Side-chain swaps in a nanobody against a pyridoxamine 5'-phosphate oxidase family protein

The target was a pyridoxamine 5'-phosphate oxidase family protein from Pseudomonadota, possibly a single domain of it: MAKLTSQALEAWNNHDERMVLTTTSQDNAPNSIWVICAKLINDDQFVIANNAFSKTLQNINLGSRGSLLYIAPERESYQVKGTLEYHTDGPIYDDMKIWLDPKFPGKGALVLNIEEVYYGAEQVV

The starting binder was a 126-residue nanobody, numbered here sequentially along its chain: QVQLVESGGGLVQAGDSLRLSCAASGRSIRNKQMGWFRQALGKEREFVAVITWFLDDTYYTDSVKGRFTISRDNAKNTVYLQMNSLKPEDTAVYYCARAAGYGLNPRNPNGGYVYWGQGTQVTVSS

Backbone model:
């Protein structure tokens, strides 16, 4: 399991509000959504709260990999790719319900396990 | 590197006011969730006040509502805690904190606050 570099982590700790999560359907159609509510665990897993997933959840349930795009000022853009796990109960879900602002529904916890990290076009992990 | 430096603490009498400042460097505090937490001797660090990333909404622990006000000055990159009508129970080290993201529980010091100041002592004598 890969971890963020120090530079990617510093950018993560200062990222802009909105991030992009991308998944693919079984016939390779991409679906991108804006996400806000996410936390990094142990520098190697992102947990993203499902507040309003639709086609994204369908793609996840059919085994999609994922891509998370985040950015910090000034144009420190990172893309993280990896495998997805979706939880509606258990320790990961329970922990998400603790860190997530209770005004959000948090219907499930999407884990992105980091495999590759890109700084712009350059693969850094 | 983000650094947070608190100032404005001190020894005061019950009923006095203090204004704490948290000067941030390295990164802007604009639209970031910023909070004040405190730790009294022998106790766990507790939530005091937060100004959130969303519309600068503010929240306070019950014991300080109506007495404390959190605010921010983006031009000075500084967060303030105006503390009025101080009580001996307010005696603690006060910490400024900045969250790593958005949509995180503002009241939980372990819920995503990744930058912390060194703290400033506030002592309120009776």
């Amino acid at each position: 399991m890969a971890k963020l570099t120090s530079q990617a982590l510093e950018a993560w700790n200062n990222h802009d509000e909105r991030m992009v999560l991308t998944t693919t359907s079984q016939d390779n159609a991409p679906n991108s959504i804006w996400v806000i509510c996410a936390k990094l665990i142990n520098d190697d897993q992102f947990v993203i709260a499902n507040n309003a997933f639709s086609k994204t959840l369908q793609n996840i349930n059919l085994g999609s990999r994922g891509s998370l795009l985040y950015i910090a000022p000034e144009r420190e853009s990172y893309q993280v790719k990896g495998t997805l796990e979706y939880h509606t109960d258990g320790p990961i879900y329970d922990d998400m319900k603790i860190w997530l602002d209770p005004k959000f529904p948090g219907k499930g916890a999407l884990v992105l396990n980091i495999e590759e990290v890109y700084y712009g076009a350059e693969q850094v992990v | 590197q983000v650094q947070l430096v608190e100032s404005g603490g001190g020894l005061v009498q019950a009923g006095d006011s203090l204004r704490l400042s948290c000067a941030a460097s390295g990164r802007s505090i604009r639209n970031k969730q910023m909070g004040w937490f405190r730790q009294a001797l022998g106790k766990e660090r507790e939530f005091v006040a937060v100004i959130t990333w969303f519309l600068d909404d503010t929240y306070y622990t019950d014991s300080v509502k109506g007495r404390f006000t959190i605010s921010r000055d983006n031009a000075k990159n500084t967060v303030y805690l105006q503390m009025n009508s101080l009580k001996p129970e307010d005696t603690a080290v006060y910490y400024c904190a900045r969250a790593a993201g958005y949509g995180l529980n503002p009241r939980n010091p372990n819920g995503g606050y990744v930058y912390w100041g060194q703290g400033t002592q506030v002592t309120v004598s009776s």

Every structure and binding effect you will meet here was predicted, not measured.

The site on the target ran from helical Glu10, Trp12, Asn13 and Asn14 into a loop bearing His15, Asp16 and Glu17. Another helix and loop supplied Ile98 through Phe104, with Ile36, Lys39, Pro73 and Glu76 nearby. The nanobody's CDR1 lay by Asn14, its CDR2 reached Glu17 and Ile36, and its CDR3 spanned the site from Asn13 to Trp99. In each round, swaps were made in the parent sequence, meaning the best design up to that point.

Round 1. When introduced into this binder, R27W+G103R was predicted to impair binding severely. In CDR1, Arg27 had formed salt bridges with the target's Glu10 and Glu76, which tryptophan cannot do. In CDR3, Gly103 had hydrogen-bonded to the target's Asp101, backbone to backbone, an approach that a long arginine might crowd. The variant could not be placed reliably on the target, so these explanations remained guesses, and neither swap could be singled out.

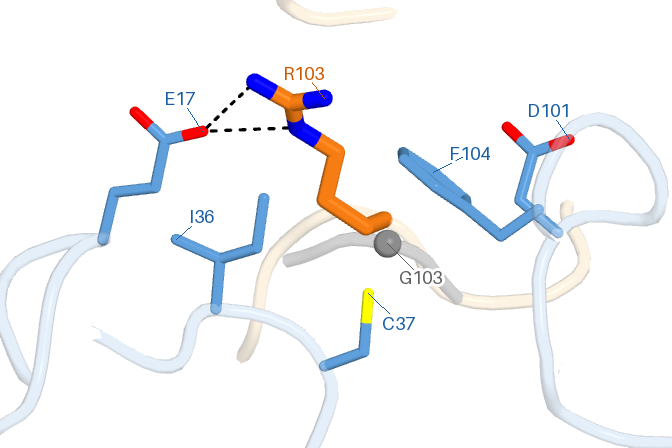
G103R is shown with the target's Glu17, Ile36, Cys37, Asp101 and Phe104, with the old side chain gray, the new one orange and target residues blue. Dashes in these pictures mark polar contacts in a single prediction; the description keeps to bonds found in a majority of the models.

Round 2. Judged against the parent sequence, the K32R+G111S variant's predicted hold on the target was firmer. In CDR1, Arg32 kept the lysine's hydrogen bonds to the backbone of the target's Asn14 and His15, and also rested against Asn14, as its broad, flat tip allows. In CDR3, Gly111 had only grazed the target's Lys39 and Trp99, whereas serine leaned on Trp99 and hydrogen-bonded to Lys39 through its own backbone. The binder's Tyr102 lost its bond to the target's His15 backbone. Either swap or both could have supplied the gain, and both were carried forward.

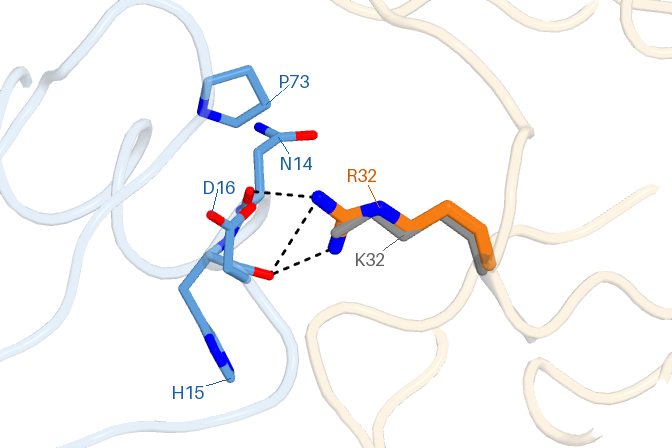
K32R is shown with the target's Asn14, His15, Asp16 and Pro73.

Round 3. Compared with this new parent sequence, L104G+N105A conferred greatly diminished binding in the prediction. In CDR3, Leu104 had lain against the target's Trp99, while Asn105 had bonded backbone to backbone with Trp99 and touched the target's Pro102. No trustworthy arrangement of the complex emerged. Trimming both side chains plausibly removed the cover over a hydrophobic patch and loosened the loop, though their shares could not be separated.

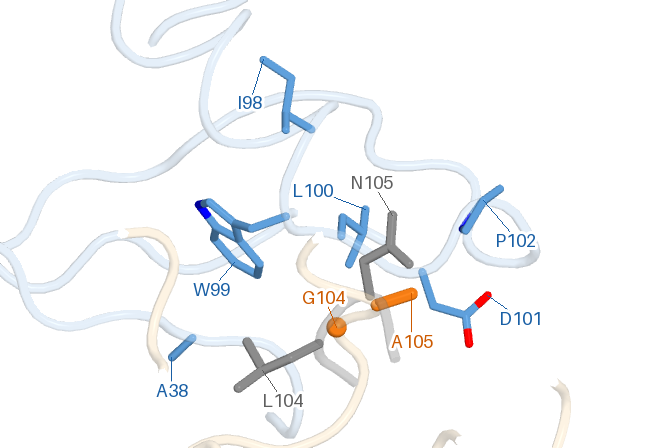
L104G+N105A is shown with the target's Ala38, Ile98, Trp99, Leu100, Asp101 and Pro102.

Round 4. Introducing A100G was predicted to improve binding. This CDR3 alanine had pressed against the target's Asn13 and made a backbone hydrogen bond to His15. Glycine merely brushed the stretch from Trp12 to His15, so the contacts alone did not explain the gain. Perhaps even a methyl group was a tight fit, or glycine's freer backbone let the loop settle. A100G joined the parent sequence.

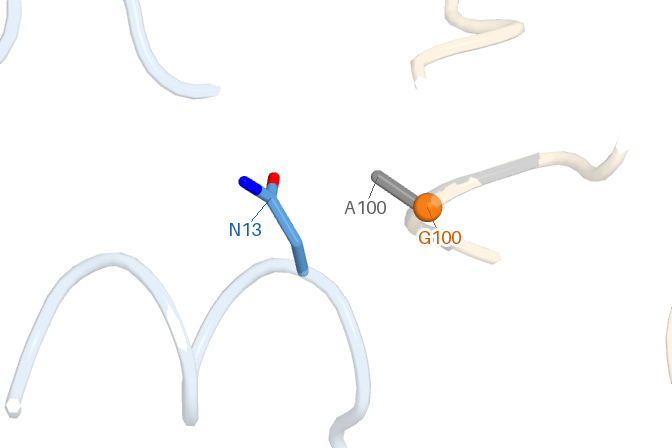
A100G is shown with the target's Asn13.

Round 5. The G112L variant's modelled hold was looser than that of the parent sequence. Gly112, in CDR3, had hardly reached the target's Lys39, and leucine now lay against it. The binder's Trp53 also gained contact with the target's Phe104, and its Asn105 bonded to the target's Ile98 backbone. But next door, Ser111 lost its grip on Lys39 and Trp99, and the binder's Pro106 left the target's Asp101. The added bulk seemed to have displaced a useful part of the loop.

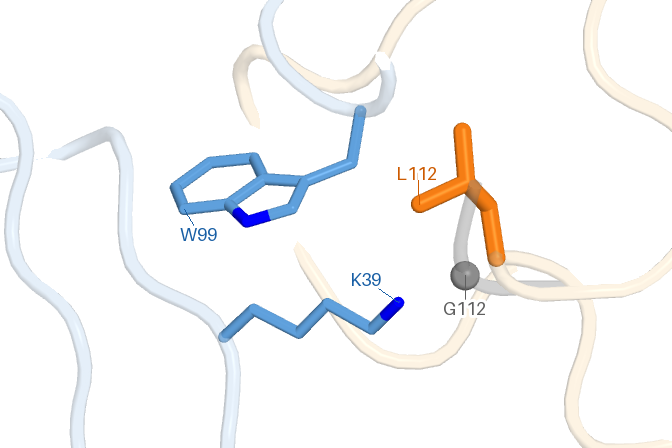
G112L is shown with the target's Lys39 and Trp99.

Round 6. Against the parent sequence, R107E+G112L conferred diminished predicted binding. CDR3 position 107 made no lasting contact with either charge. Leu112 touched the target's Lys39 and Trp99, and the binder's Asn105 again bonded to the Ile98 backbone, but Ser111 once more lost its contacts. Since G112L alone had done much the same, the leucine was the likely cause.

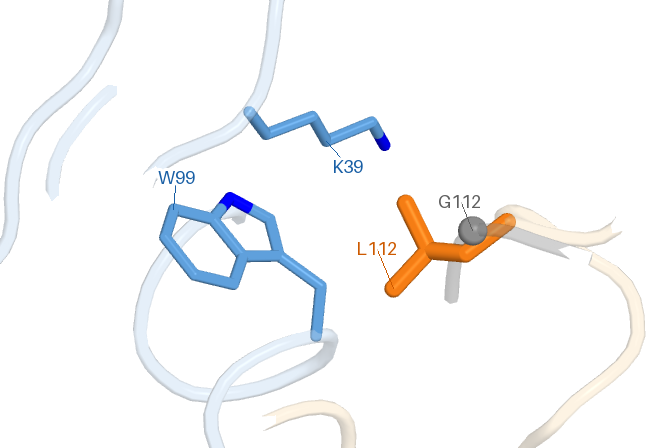
G112L is shown with the target's Lys39 and Trp99.

Round 7. When introduced into the binder, P109I had essentially no effect on computed binding. Neither proline nor isoleucine at this CDR3 position consistently touched the target, and the loop apparently managed without proline's rigid ring. The parent sequence stayed as it was.

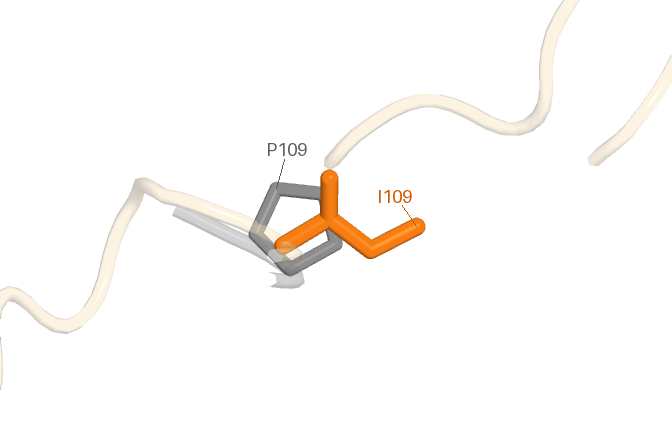
P109I is shown, with no target residue close enough to draw.

Round 8. The Q33E variant's predicted hold was neither firmer nor looser than that of the parent sequence. This CDR1 position stayed clear of the target, so the new charge had no partner there. The binder's Trp53 slipped off the target's Ile36, and its Pro106 off Asp101, which suggested that those contacts were dispensable. The swap was not kept.

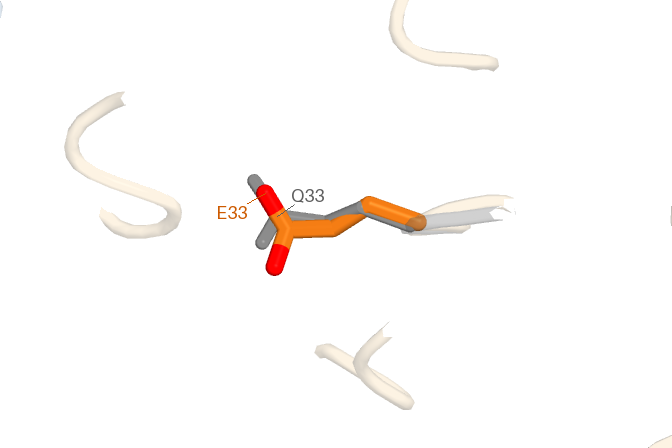
Q33E is shown, with no target residue near enough to appear.

Round 9. Judged against the parent sequence, R27L conferred weaker predicted binding. The binder's Arg27 had paired with the target's Glu10 and Glu76 and rested on Asn14, whereas leucine only skimmed Asn14. A new hydrogen bond from the binder's Arg98 to the target's Asn13 backbone evidently did not compensate. This acidic corner appeared to need a long, positively charged partner.

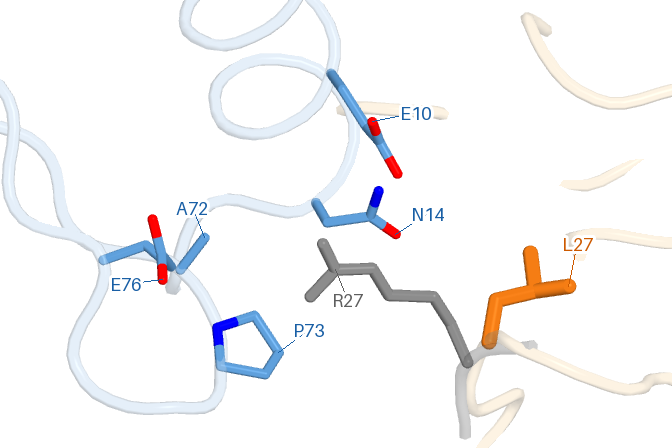
R27L is shown with the target's Glu10, Asn14, Ala72, Pro73 and Glu76.

Round 10. Introducing Y102V was predicted to impair binding. The CDR3 tyrosine had spread along the target's His15, Asp16 and Glu17, while valine touched only Glu17 and Ile36. The binder's Arg32 also lost its bond to the target's Asn14 backbone, and Trp53 and Pro106 lost their contacts with Ile36 and Asp101. A small, branched side chain probably could not cover this loop as a flat ring did.

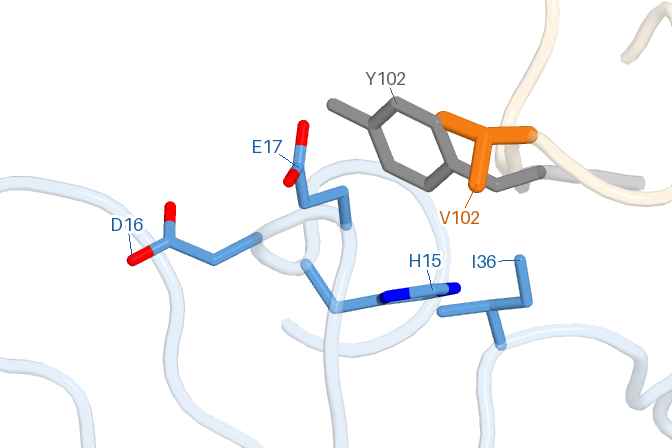
Y102V is shown with the target's His15, Asp16, Glu17 and Ile36.

Round 11. Next to the parent sequence, the Y102K+N105H variant had a looser computed hold. The binder's Lys102 traded the tyrosine's broad contact for a hydrogen bond to the target's Asp16 backbone, forming no salt bridge despite the nearby acids. The binder's His105 preserved the backbone bond to Trp99 and lay against the target's Trp99 and Pro102. Losing the tyrosine ring was the likelier cause, given round 10, but neither swap was tested alone.

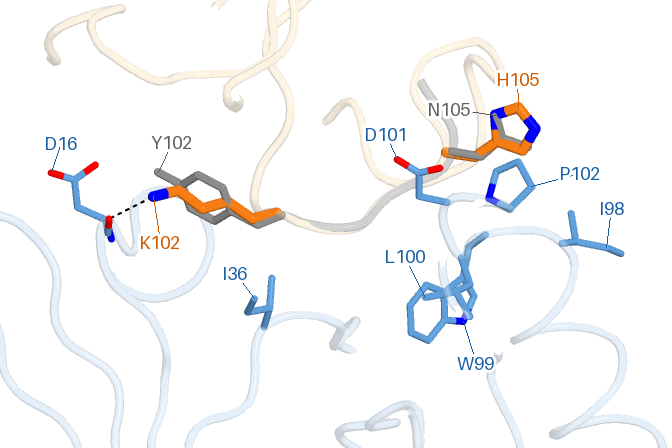
Y102K+N105H is shown with the target's Asp16, Ile36, Ile98, Trp99, Leu100, Asp101 and Pro102.

Round 12. Relative to the parent sequence, G100V conferred sharply diminished binding in the model. Valine pushed against the target's Trp12 and Asn13, where glycine had made only light contact. Elsewhere in CDR3, Asn105, Pro106 and Val114 came away from the target's Pro102, Asp101 and Asn13, respectively. You can picture the valine as a wedge, probably propping the loop off the surface.

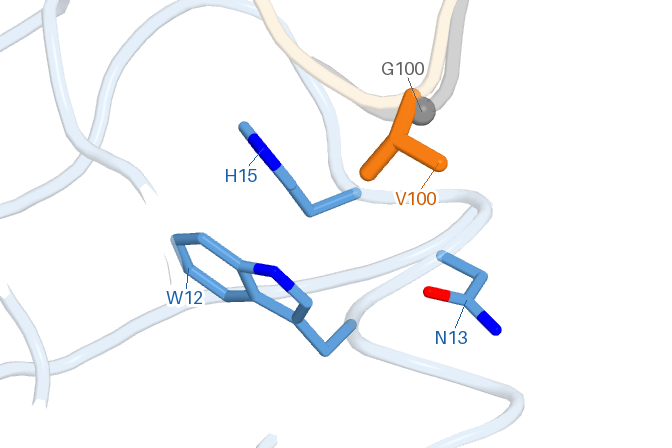
G100V is shown with the target's Trp12, Asn13 and His15.

Round 13. Introduced together, Q33E+R107E left predicted binding about where it had been. Neither position engaged the target before or after, and only the contact between the binder's Pro106 and the target's Asp101 was lost. Extra negative charge seemed tolerable away from the interface, which further implicated the leucine in round 6. The parent sequence was retained.

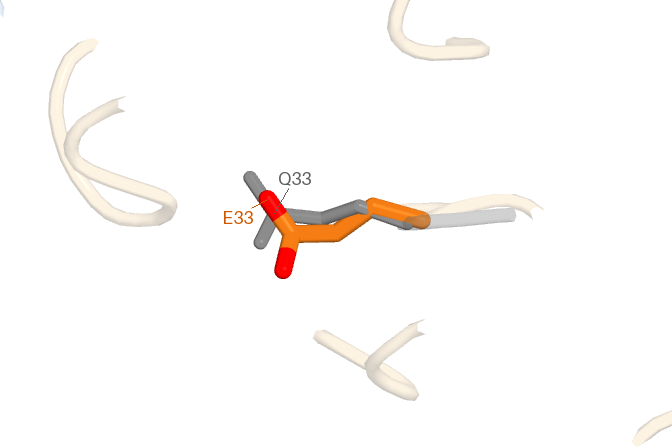
Q33E is shown, with no target residue within drawing range.

Round 14. The R27K+G100A variant's predicted hold was far looser than that of the parent sequence. The binder's Lys27 still touched the target's Asn14 but made no salt bridge with Glu10 or Glu76. Ala100 returned to its place against the target's Asn13, undoing round 4, so both swaps probably contributed. Positive charge alone had not preserved the bridges, which may need arginine's reach and forked tip.

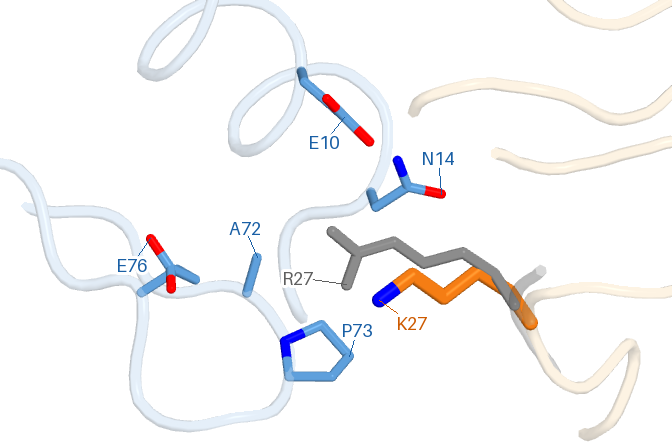
R27K is shown with the target's Glu10, Asn14, Ala72, Pro73 and Glu76.

Round 15. Against the parent sequence, G100T conferred diminished computed binding. Threonine sat against the target's Asn13, while the binder's Trp53 and Pro106 lost touch with Ile36 and Asp101. Alanine, valine and threonine had now all fared worse than glycine, consistent with a cramped position. The contacts did not settle why threonine cost less than the similarly sized valine.

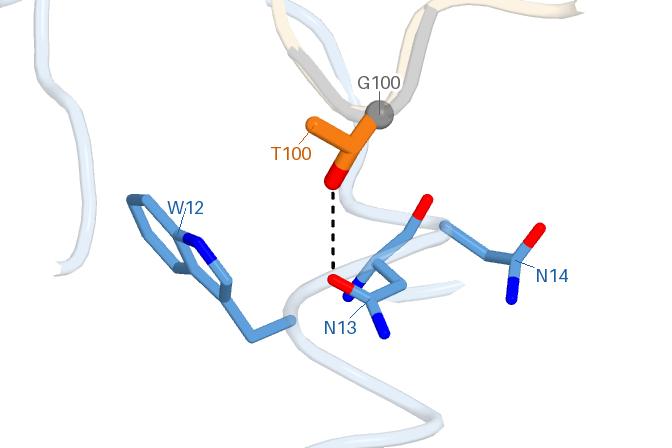
G100T is shown with the target's Trp12, Asn13 and Asn14.

Round 16. When introduced into the binder, R32Y+G100A was predicted to impair binding greatly. Tyr32 kept the arginine's contact and backbone bond with the target's Asn14 but lost the bond to His15, and Ala100 again met Asn13. The binder's Arg98 gained a bond to the Asn13 backbone, while Trp53 and Pro106 left Ile36 and Asp101. Tyrosine may have served the target's backbone less well than arginine, but the restored alanine blurred its share of the loss.

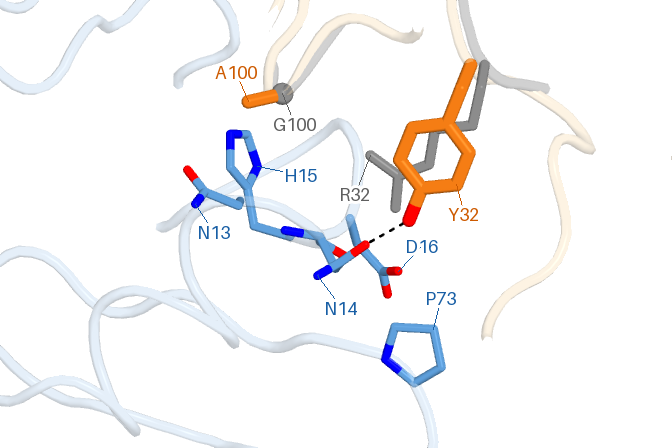
R32Y+G100A is shown with the target's Asn13, Asn14, His15, Asp16 and Pro73.

The best design overall was the one from round 4, carrying K32R+A100G+G111S. It was predicted to bind far better than the start, with moderate confidence in the modelled interface. Its sequence was: QVQLVESGGGLVQAGDSLRLSCAASGRSIRNRQMGWFRQALGKEREFVAVITWFLDDTYYTDSVKGRFTISRDNAKNTVYLQMNSLKPEDTAVYYCARAGGYGLNPRNPNSGYVYWGQGTQVTVSS

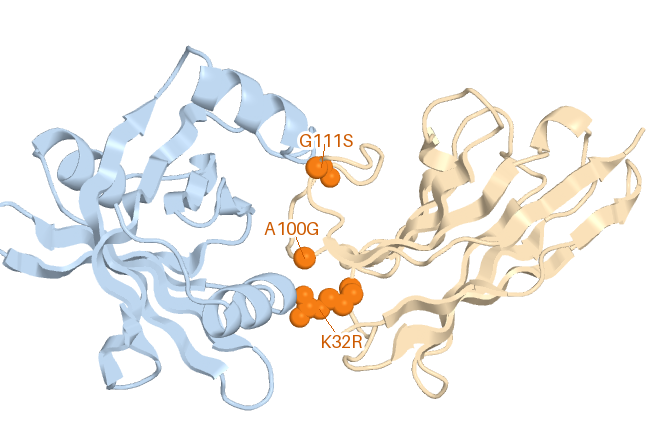
The final complex is shown with the target pale blue, the binder pale orange and side chains that differ from the start as orange spheres.

So what did this target want? In CDR1, the predictions favored arginine at 27, bridging the target's Glu10 and Glu76, and a hydrogen-bond donor at 32 that reached the backbone of both Asn14 and His15. In CDR3, they favored glycine at 100 and tyrosine's ring at 102, along the target's His15 to Glu17. The binder's Gly103, Leu104 and Asn105 met the target's Trp99 to Pro102 stretch through backbone bonds and close packing, though they were changed only in paired swaps. Small residues suited 111 and 112, beside the target's Lys39 and Trp99, with serine at 111 adopted together with Arg32. The binder's Trp53, Arg98, Asn110, Val114 and Tyr115 also lined the interface but went untested.

The predictions argued against adding a side chain at binder position 100, adding bulk at 112, replacing Arg27 or Tyr102, or trimming 104 and 105 together. The swaps tried at 33, 107 and 109 made little difference. Above all, they favored a CDR3 with room to lie close to the target, since a new contact could cost more than it brought.